The target was glucose-6-phosphate 1-epimerase from flowering plants (Mesangiospermae), in a sequence that may cover only part of the enzyme. Its binding site was a broad stretch of β-strands and loops, offering both backbone hydrogen bonds and hydrophobic side chains.

Target sequence: MWDFSFQALYKINLREKSLSTKLVITNTDTKPFSFNTALHTYFRASVTAPSVRGLKGCKTLNKDPNPKNPLEGKEERDIVTFPGFVDCIYLDAPAEVIPDNGLGDAISIQNTNWSDAVLWNPYLQMEACYRDFICVENAKIGNVQLEPQ

The starting design, an 88-residue minibinder: QPIPTLASLIDDDDDDDDKDITLKLTNKKGKKKGKGKFKGPQTIKFSKPSSEKDVFLVAVIAPPGTDRDDIHKASLKAYKKALKKKKQ

Folding the sequences together gives this model.
């Protein structure tokens, strides 16, 4: 049973060449509780064109080909692509991950206090829209515990 | 109790200068059927008003042990809803 009082603030600073976000979660209950949290960045690109740099050397939990039995591994590529379904957790990921849309536009996604990254495209699970994006996630795989204020 | 800050979109030099936005999600512990409003992942979403170059951001908050497939489903639902509203 998970029923707790809390407040989440998503603070966004939009600047000429950057977009900064901060997610602040405050436990307004009288008891401690745990939760999962992630930030998903849907990066608009033709799905066959983009690539992601910055993840070489990370330990991985790969849900392709079998989502119910993720494969443990290590990312050996300097450049990761999206040839089909991708759902891969990168454990203890570096602070910077760099998607590139394949048209010369790259962004640096830099984070603090997120332990892990995920690369995801649902492919044919979302036949109507999968072609138009990739998702780069910052996550804490596992639970985050908060004490009351 | 701050949660990590995520930053950066490059490639926008239009006239849309500095904006500071705060989006808020509040939950109060319930005693009734309303407890179901936090039975699964909750999302807070943001996109710049721009057509083909949008980075769409979804912050997700979910009960501990929530299946990541359910988190993806909730996140994608938020994204799809935003796409539908921009149609026309």

At the start, the binder's second strand paired with the target from F6 to L14, its fourth strand ran along target N36 to Y42, and its helix rested against target W120, M126 and F133. Each trial made substitutions in the best binder so far, called the reference. All structures and binding effects described here were predicted by computation, and none was measured.

## Trial 1: D12→E

Binder D12 sat in an acidic loop with no lasting contact with the target. With glutamate there, the design was expected to bind about as well as before, so the starting design remained the reference. E12 found no partner either, and lengthening a side chain away from the interface probably mattered little.

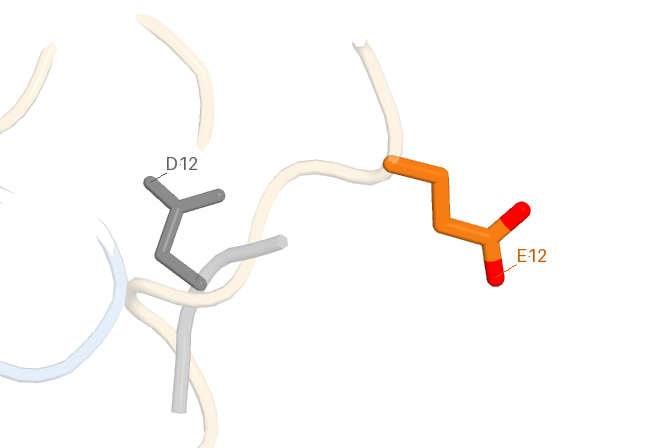
D12→E, with the old binder laid onto the new pose, the old side chain gray and the new one orange; target residues, blue in close-ups, are too distant to appear. In every panel, a dashed line is a polar contact in that particular model; the description keeps to bonds found in a majority of the models.

## Trial 2: K53→L

K53, in the loop before the binder's fourth strand, only grazed target R44. The leucine variant was expected to be a far stronger binder and became the reference.

L53 packed against target D105, and the pose shifted. Binder L6 now met target A8 and Y10, and binder I10 reached target L14. Removing a positive charge near an arginine may have helped, but leucine's nonpolar bulk plausibly also favored the new arrangement.

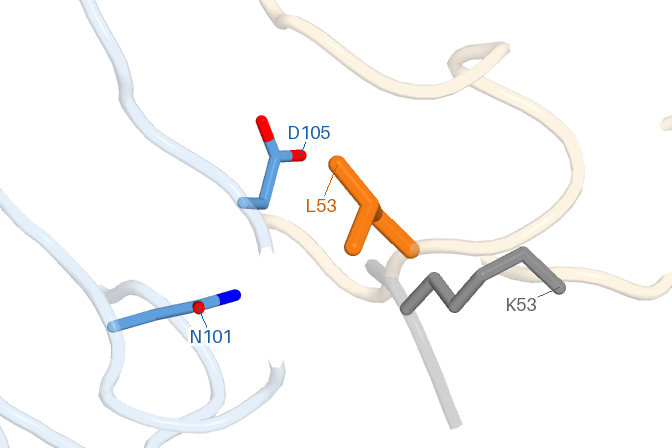
K53→L, with target N101 and D105.

## Trial 3: L23→T/A59→I

Binder L23 paired its backbone with target Y10 and leaned on that ring, while binder A59 touched target Y10 and L23. Together, the substitutions were expected to give a weaker binder, and they were dropped.

T23 kept the backbone bond but lost the packing, and I59 added a contact with target L39. Binder L6 also lost its hold on target A8 and Y10. A small polar threonine may have left this hydrophobic patch poorly covered, or isoleucine may have crowded it.

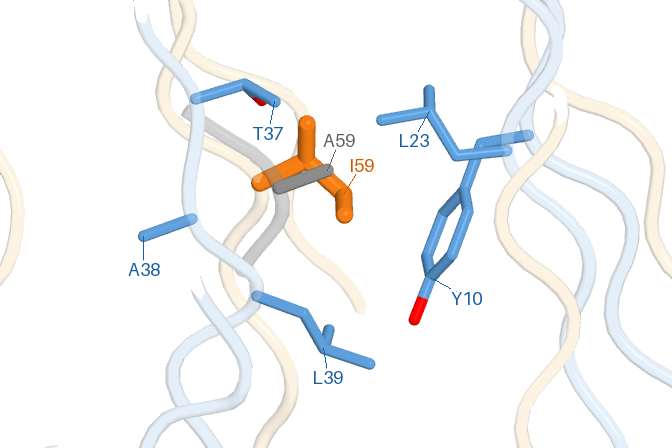
A59→I, with target Y10, L23, T37, A38 and L39.

## Trial 4: L53→N

Binder L53, which lay against target D105, was exchanged for a polar residue of similar size. A weaker binder was expected, so leucine stayed. N53 merely brushed target R44, as lysine had, and the pose shifted, undoing the packing of binder L6 and I10. Since asparagine is also uncharged, leucine's advantage probably involved its hydrophobic character as well as any relief of repulsion.

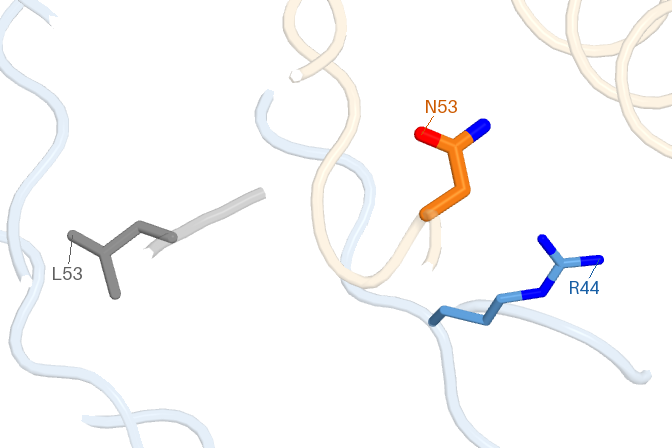
L53→N, with target R44 and the old binder laid onto the new pose.

## Trial 5: T43→I

In the binder's third strand, T43 shared a backbone hydrogen bond with target Q110. The isoleucine version was expected to be a weaker binder and was set aside.

I43 had no steady partner, and in the shifted pose binder K35, G36 and K37 lost contacts with target Q149, N27 and T26. Isoleucine normally suits strands and can make the same backbone bond, so threonine's hydroxyl or smaller size may have helped seat this segment.

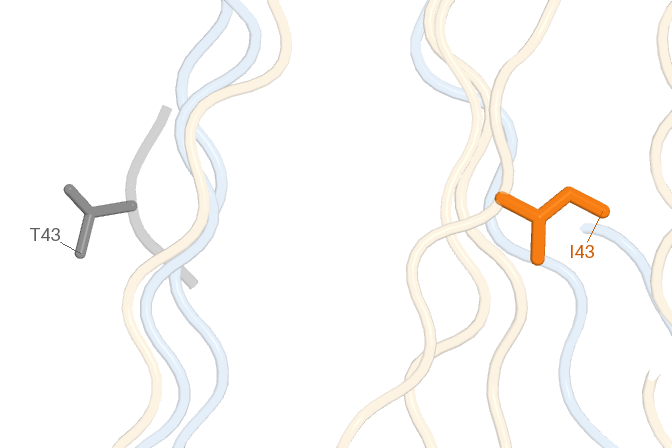
T43→I, with the old binder laid onto the new pose and no target residue near enough to draw.

## Trial 6: D18→N/K35→R

Binder D18 formed a salt bridge with target R15, and binder K35 rested on target Q149. Predicted binding was essentially unchanged, and neither substitution was kept. N18 hydrogen-bonded to target R15, while R35 made backbone bonds with target N27 and P148. These loops seemed able to trade one polar arrangement for another.

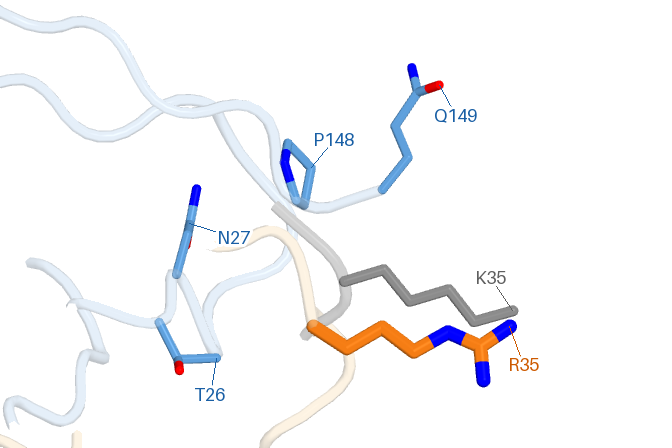
K35→R, with target T26, N27, P148 and Q149.

## Trial 7: G36→P

G36, just before the binder's third strand, made backbone hydrogen bonds with target N27 and Q149. With proline, the design was expected to be neither a stronger nor a weaker binder, and the reference stood.

P36 kept the bond to target N27 and packed along target E147, P148 and Q149. That packing may have been offset by the lost backbone bond to target Q149, since proline has no amide hydrogen to donate.

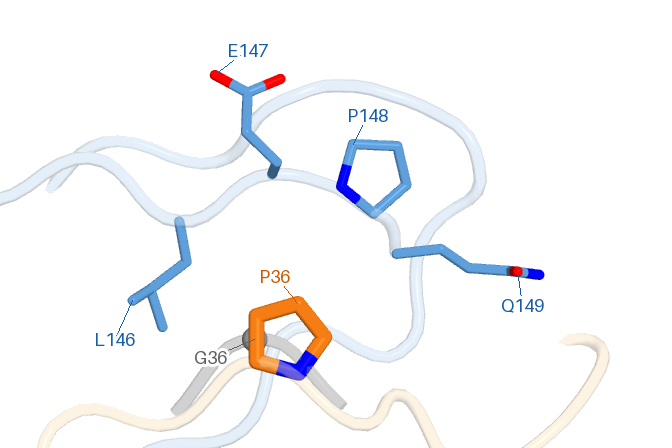
G36→P, with target L146, E147, P148 and Q149.

## Trial 8: S47→A

Binder S47, in the loop after the third strand, hydrogen-bonded to target D105 and A106 through both its side chain and its backbone. The alanine variant was expected to be a far weaker binder and was discarded.

A47 held none of those contacts, even the backbone ones. The pose shifted, and binder L6 and K35 lost packing too. Alanine differs from serine only by a hydroxyl, which suggests that this group pinned the loop and helped position much of the binder.

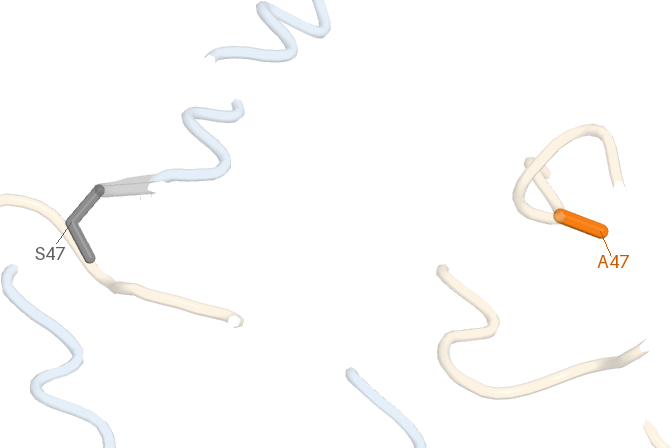
S47→A, with the old binder laid onto the new pose and no target residue within drawing range.

## Trial 9: Q42→H/K48→R

Binder Q42 hydrogen-bonded to target T21 and N138, while binder K48 lay along target L103 to D105. The pair left expected binding about level and was not carried forward. H42 preserved the bonds to both partners, and R48 formed a salt bridge with target D105 while losing the neighboring contacts. Each replacement probably did much the same job as its predecessor.

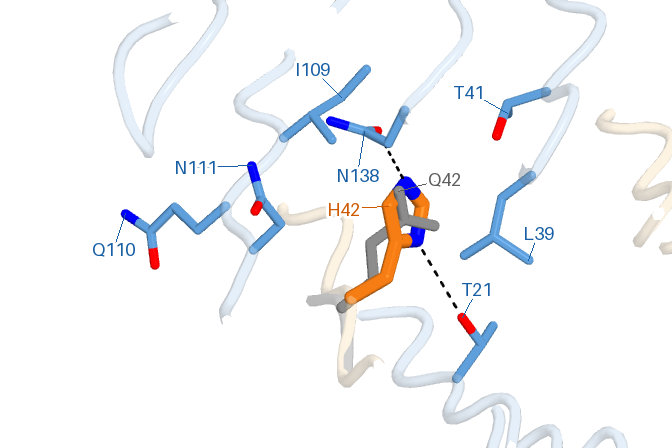
Q42→H, with target residues including T21, L39, I109 and N138.

## Trial 10: P4→Y/G36→P

P4, in the binder's first strand, touched target W2, and binder G36 had its backbone bonds to target N27 and Q149. This combination was expected to be a stronger binder, and it became the reference, with L53 retained.

Y4 packed against both W2 and F6 of the target, and P36 again lay along target E147 to Q149. Binder P2 also gained contact with target W2. Because G36→P alone had made no clear difference, the gain likely came from tyrosine joining this aromatic patch, either by itself or in concert with the proline.

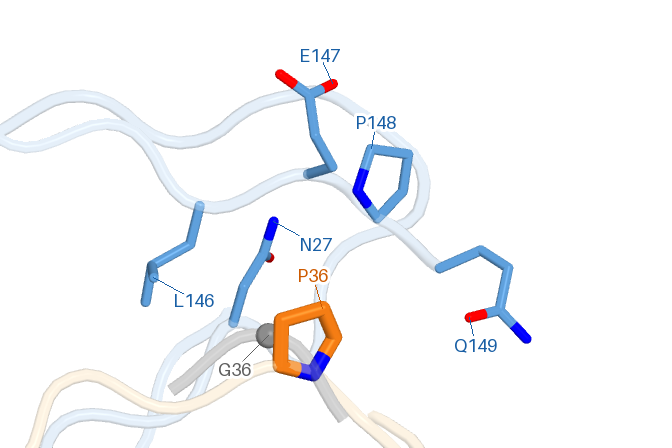
G36→P, with target N27 and L146 to Q149.

## Trial 11: T26→I/V58→N

Binder T26 skimmed target F6 and Q7, and binder V58 paired its backbone with target H40. A comparable binder was expected, so the reference was retained. I26 remained at the fringe of target F6, and N58 kept the backbone bond. Neither side chain appeared to contribute much to the interface.

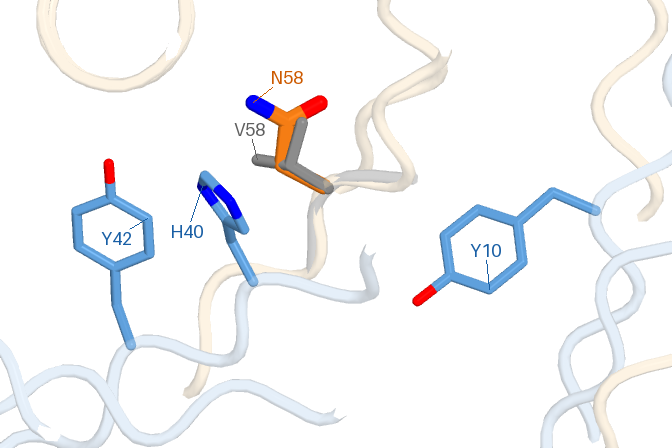
V58→N, with target Y10, H40 and Y42.

## Trial 12: V58→N

Here V58, the fourth-strand backbone partner of target H40, was changed alone. Again, predicted binding hardly moved, and valine stayed. N58 maintained the pairing with target H40. A contact made through the main chain can survive a switch from nonpolar to polar, which likely explains the tolerance.

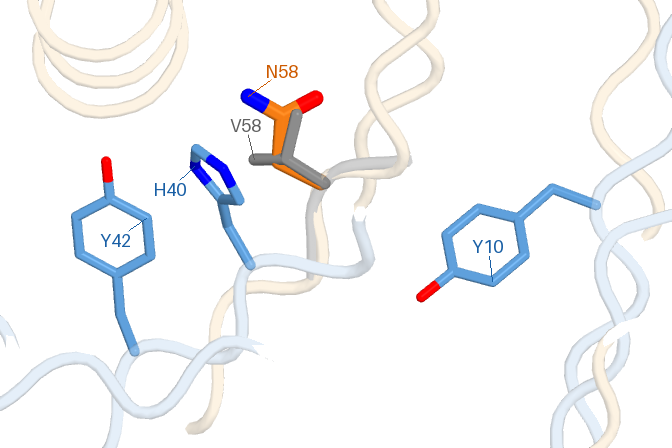
V58→N as a single substitution, with target Y10, H40 and Y42.

## Trial 13: V60→I

Farther along that strand, binder V60 made backbone bonds with target T37 and A38 and touched target H40. Isoleucine was expected to give a similarly strong binder and was not adopted. I60 kept the same partners, so its extra carbon apparently fitted without adding anything useful.

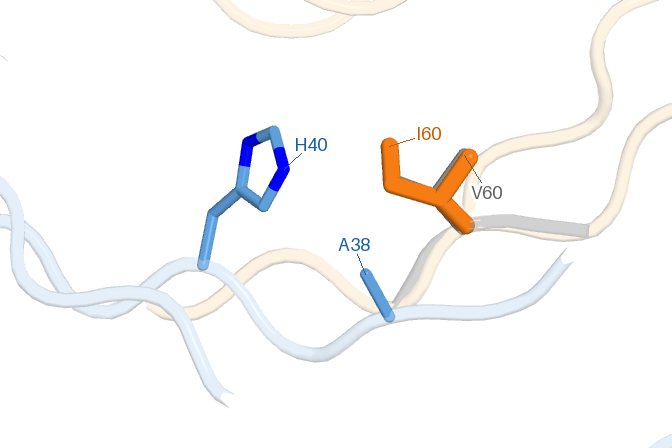
V60→I, with target A38 and H40.

## Trial 14: K19→R/F38→E

Binder K19 paired with and packed against target L14. F38, in the binder's third strand, paired with target I25 and nestled among target residues including F35, W114, V144 and L146. The variant was expected to be a weaker binder and was rejected.

R19 kept its contacts and added a backbone bond to target R15. E38 left the pocket, touching target V24 and forming a salt bridge with target K22. Losing a buried aromatic ring is the likelier cause, since a carboxylate is costly to bury, but neither substitution was tested alone.

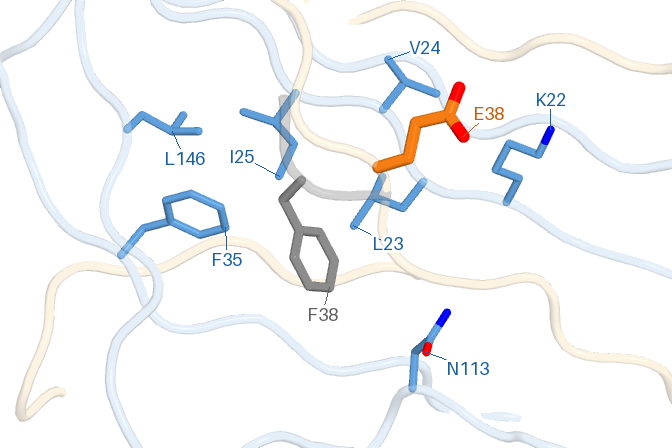
F38→E, with target residues including K22, V24, I25, F35 and L146.

## Trial 15: S50→A

Binder S50 hydrogen-bonded from its loop to the backbone of target R15 and E16. Expected binding was about the same with alanine, and the reference did not change. A50 gave up those bonds and packed against target L19, while binder K48 gained a salt bridge with target D105. The new contacts may have made up for the old.

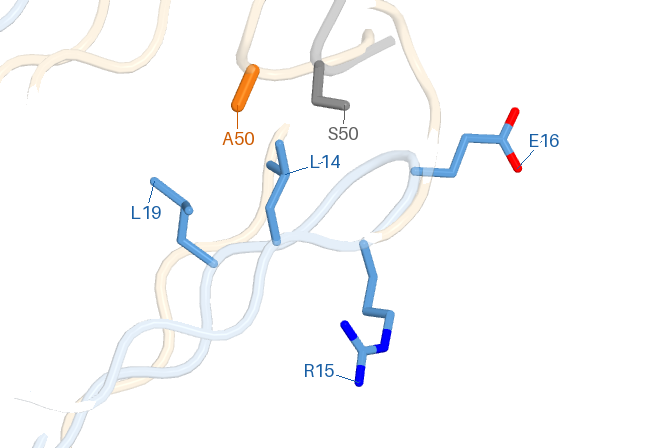
S50→A, with target L14, R15, E16 and L19.

## Trial 16: T26→I/D54→G

Binder T26 lay at the edge of target F6 and Q7. Binder D54 paired its backbone with target R44 and formed salt bridges with target R44 and R131. The result was expected to be an equivalent binder and was not kept.

I26 stayed peripheral, and G54 retained only the backbone bond. The salt bridges may have been worth little, as is common when water competes for the charges.

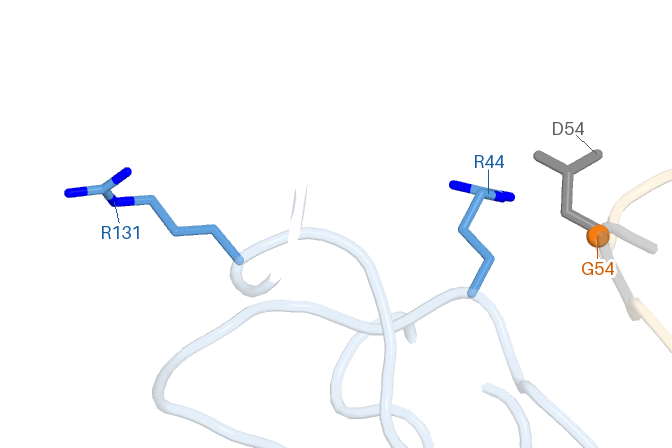
D54→G, with target R44 and R131.

## The final design

The best design came from trial 10 and carried P4→Y/G36→P/K53→L. It was expected to be a far stronger binder than the start, and its interface was predicted with confidence.

Final sequence: QPIYTLASLIDDDDDDDDKDITLKLTNKKGKKKGKPKFKGPQTIKFSKPSSELDVFLVAVIAPPGTDRDDIHKASLKAYKKALKKKKQ

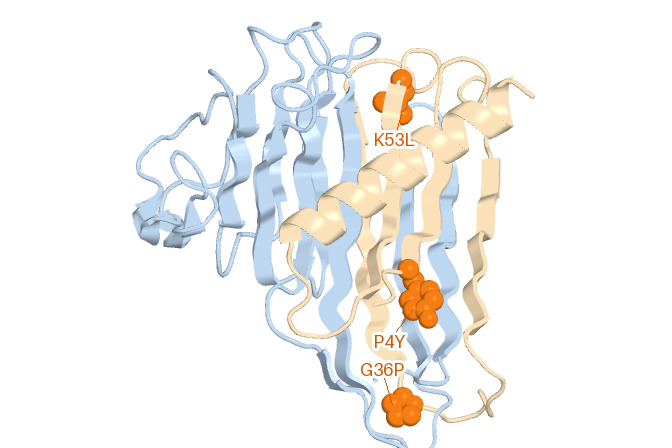
The final complex, with the target pale blue, the binder pale orange and the side chains that differ from the start as orange spheres.

## What this target wants from a binder

The predictions favored extensive strand pairing, with the binder's second, third and fourth strands all bonded to the target's backbone. Among binder side chains, the clearest preferences were serine at 47, bonding to target D105 and A106, hydrophobic leucine over lysine or asparagine at 53, and threonine over isoleucine at 43. All three seemed to help set the pose, although the contact between binder L53 and target D105 did not persist in the final model.

Paired substitutions pointed, less directly, to an aromatic residue at binder position 4 against target W2 and F6, accompanied by proline at 36. They also supported keeping phenylalanine at 38 in its hydrophobic pocket, and leucine at 23 with a small alanine at 59 around target Y10.

Binder positions 12, 18, 26, 35, 42, 48, 50, 54, 58 and 60 tolerated the substitutions tried. The predictions argued against removing the hydroxyl at 43 or 47, and against exchanging hydrophobic packing for polar or charged groups, even where a new salt bridge could form.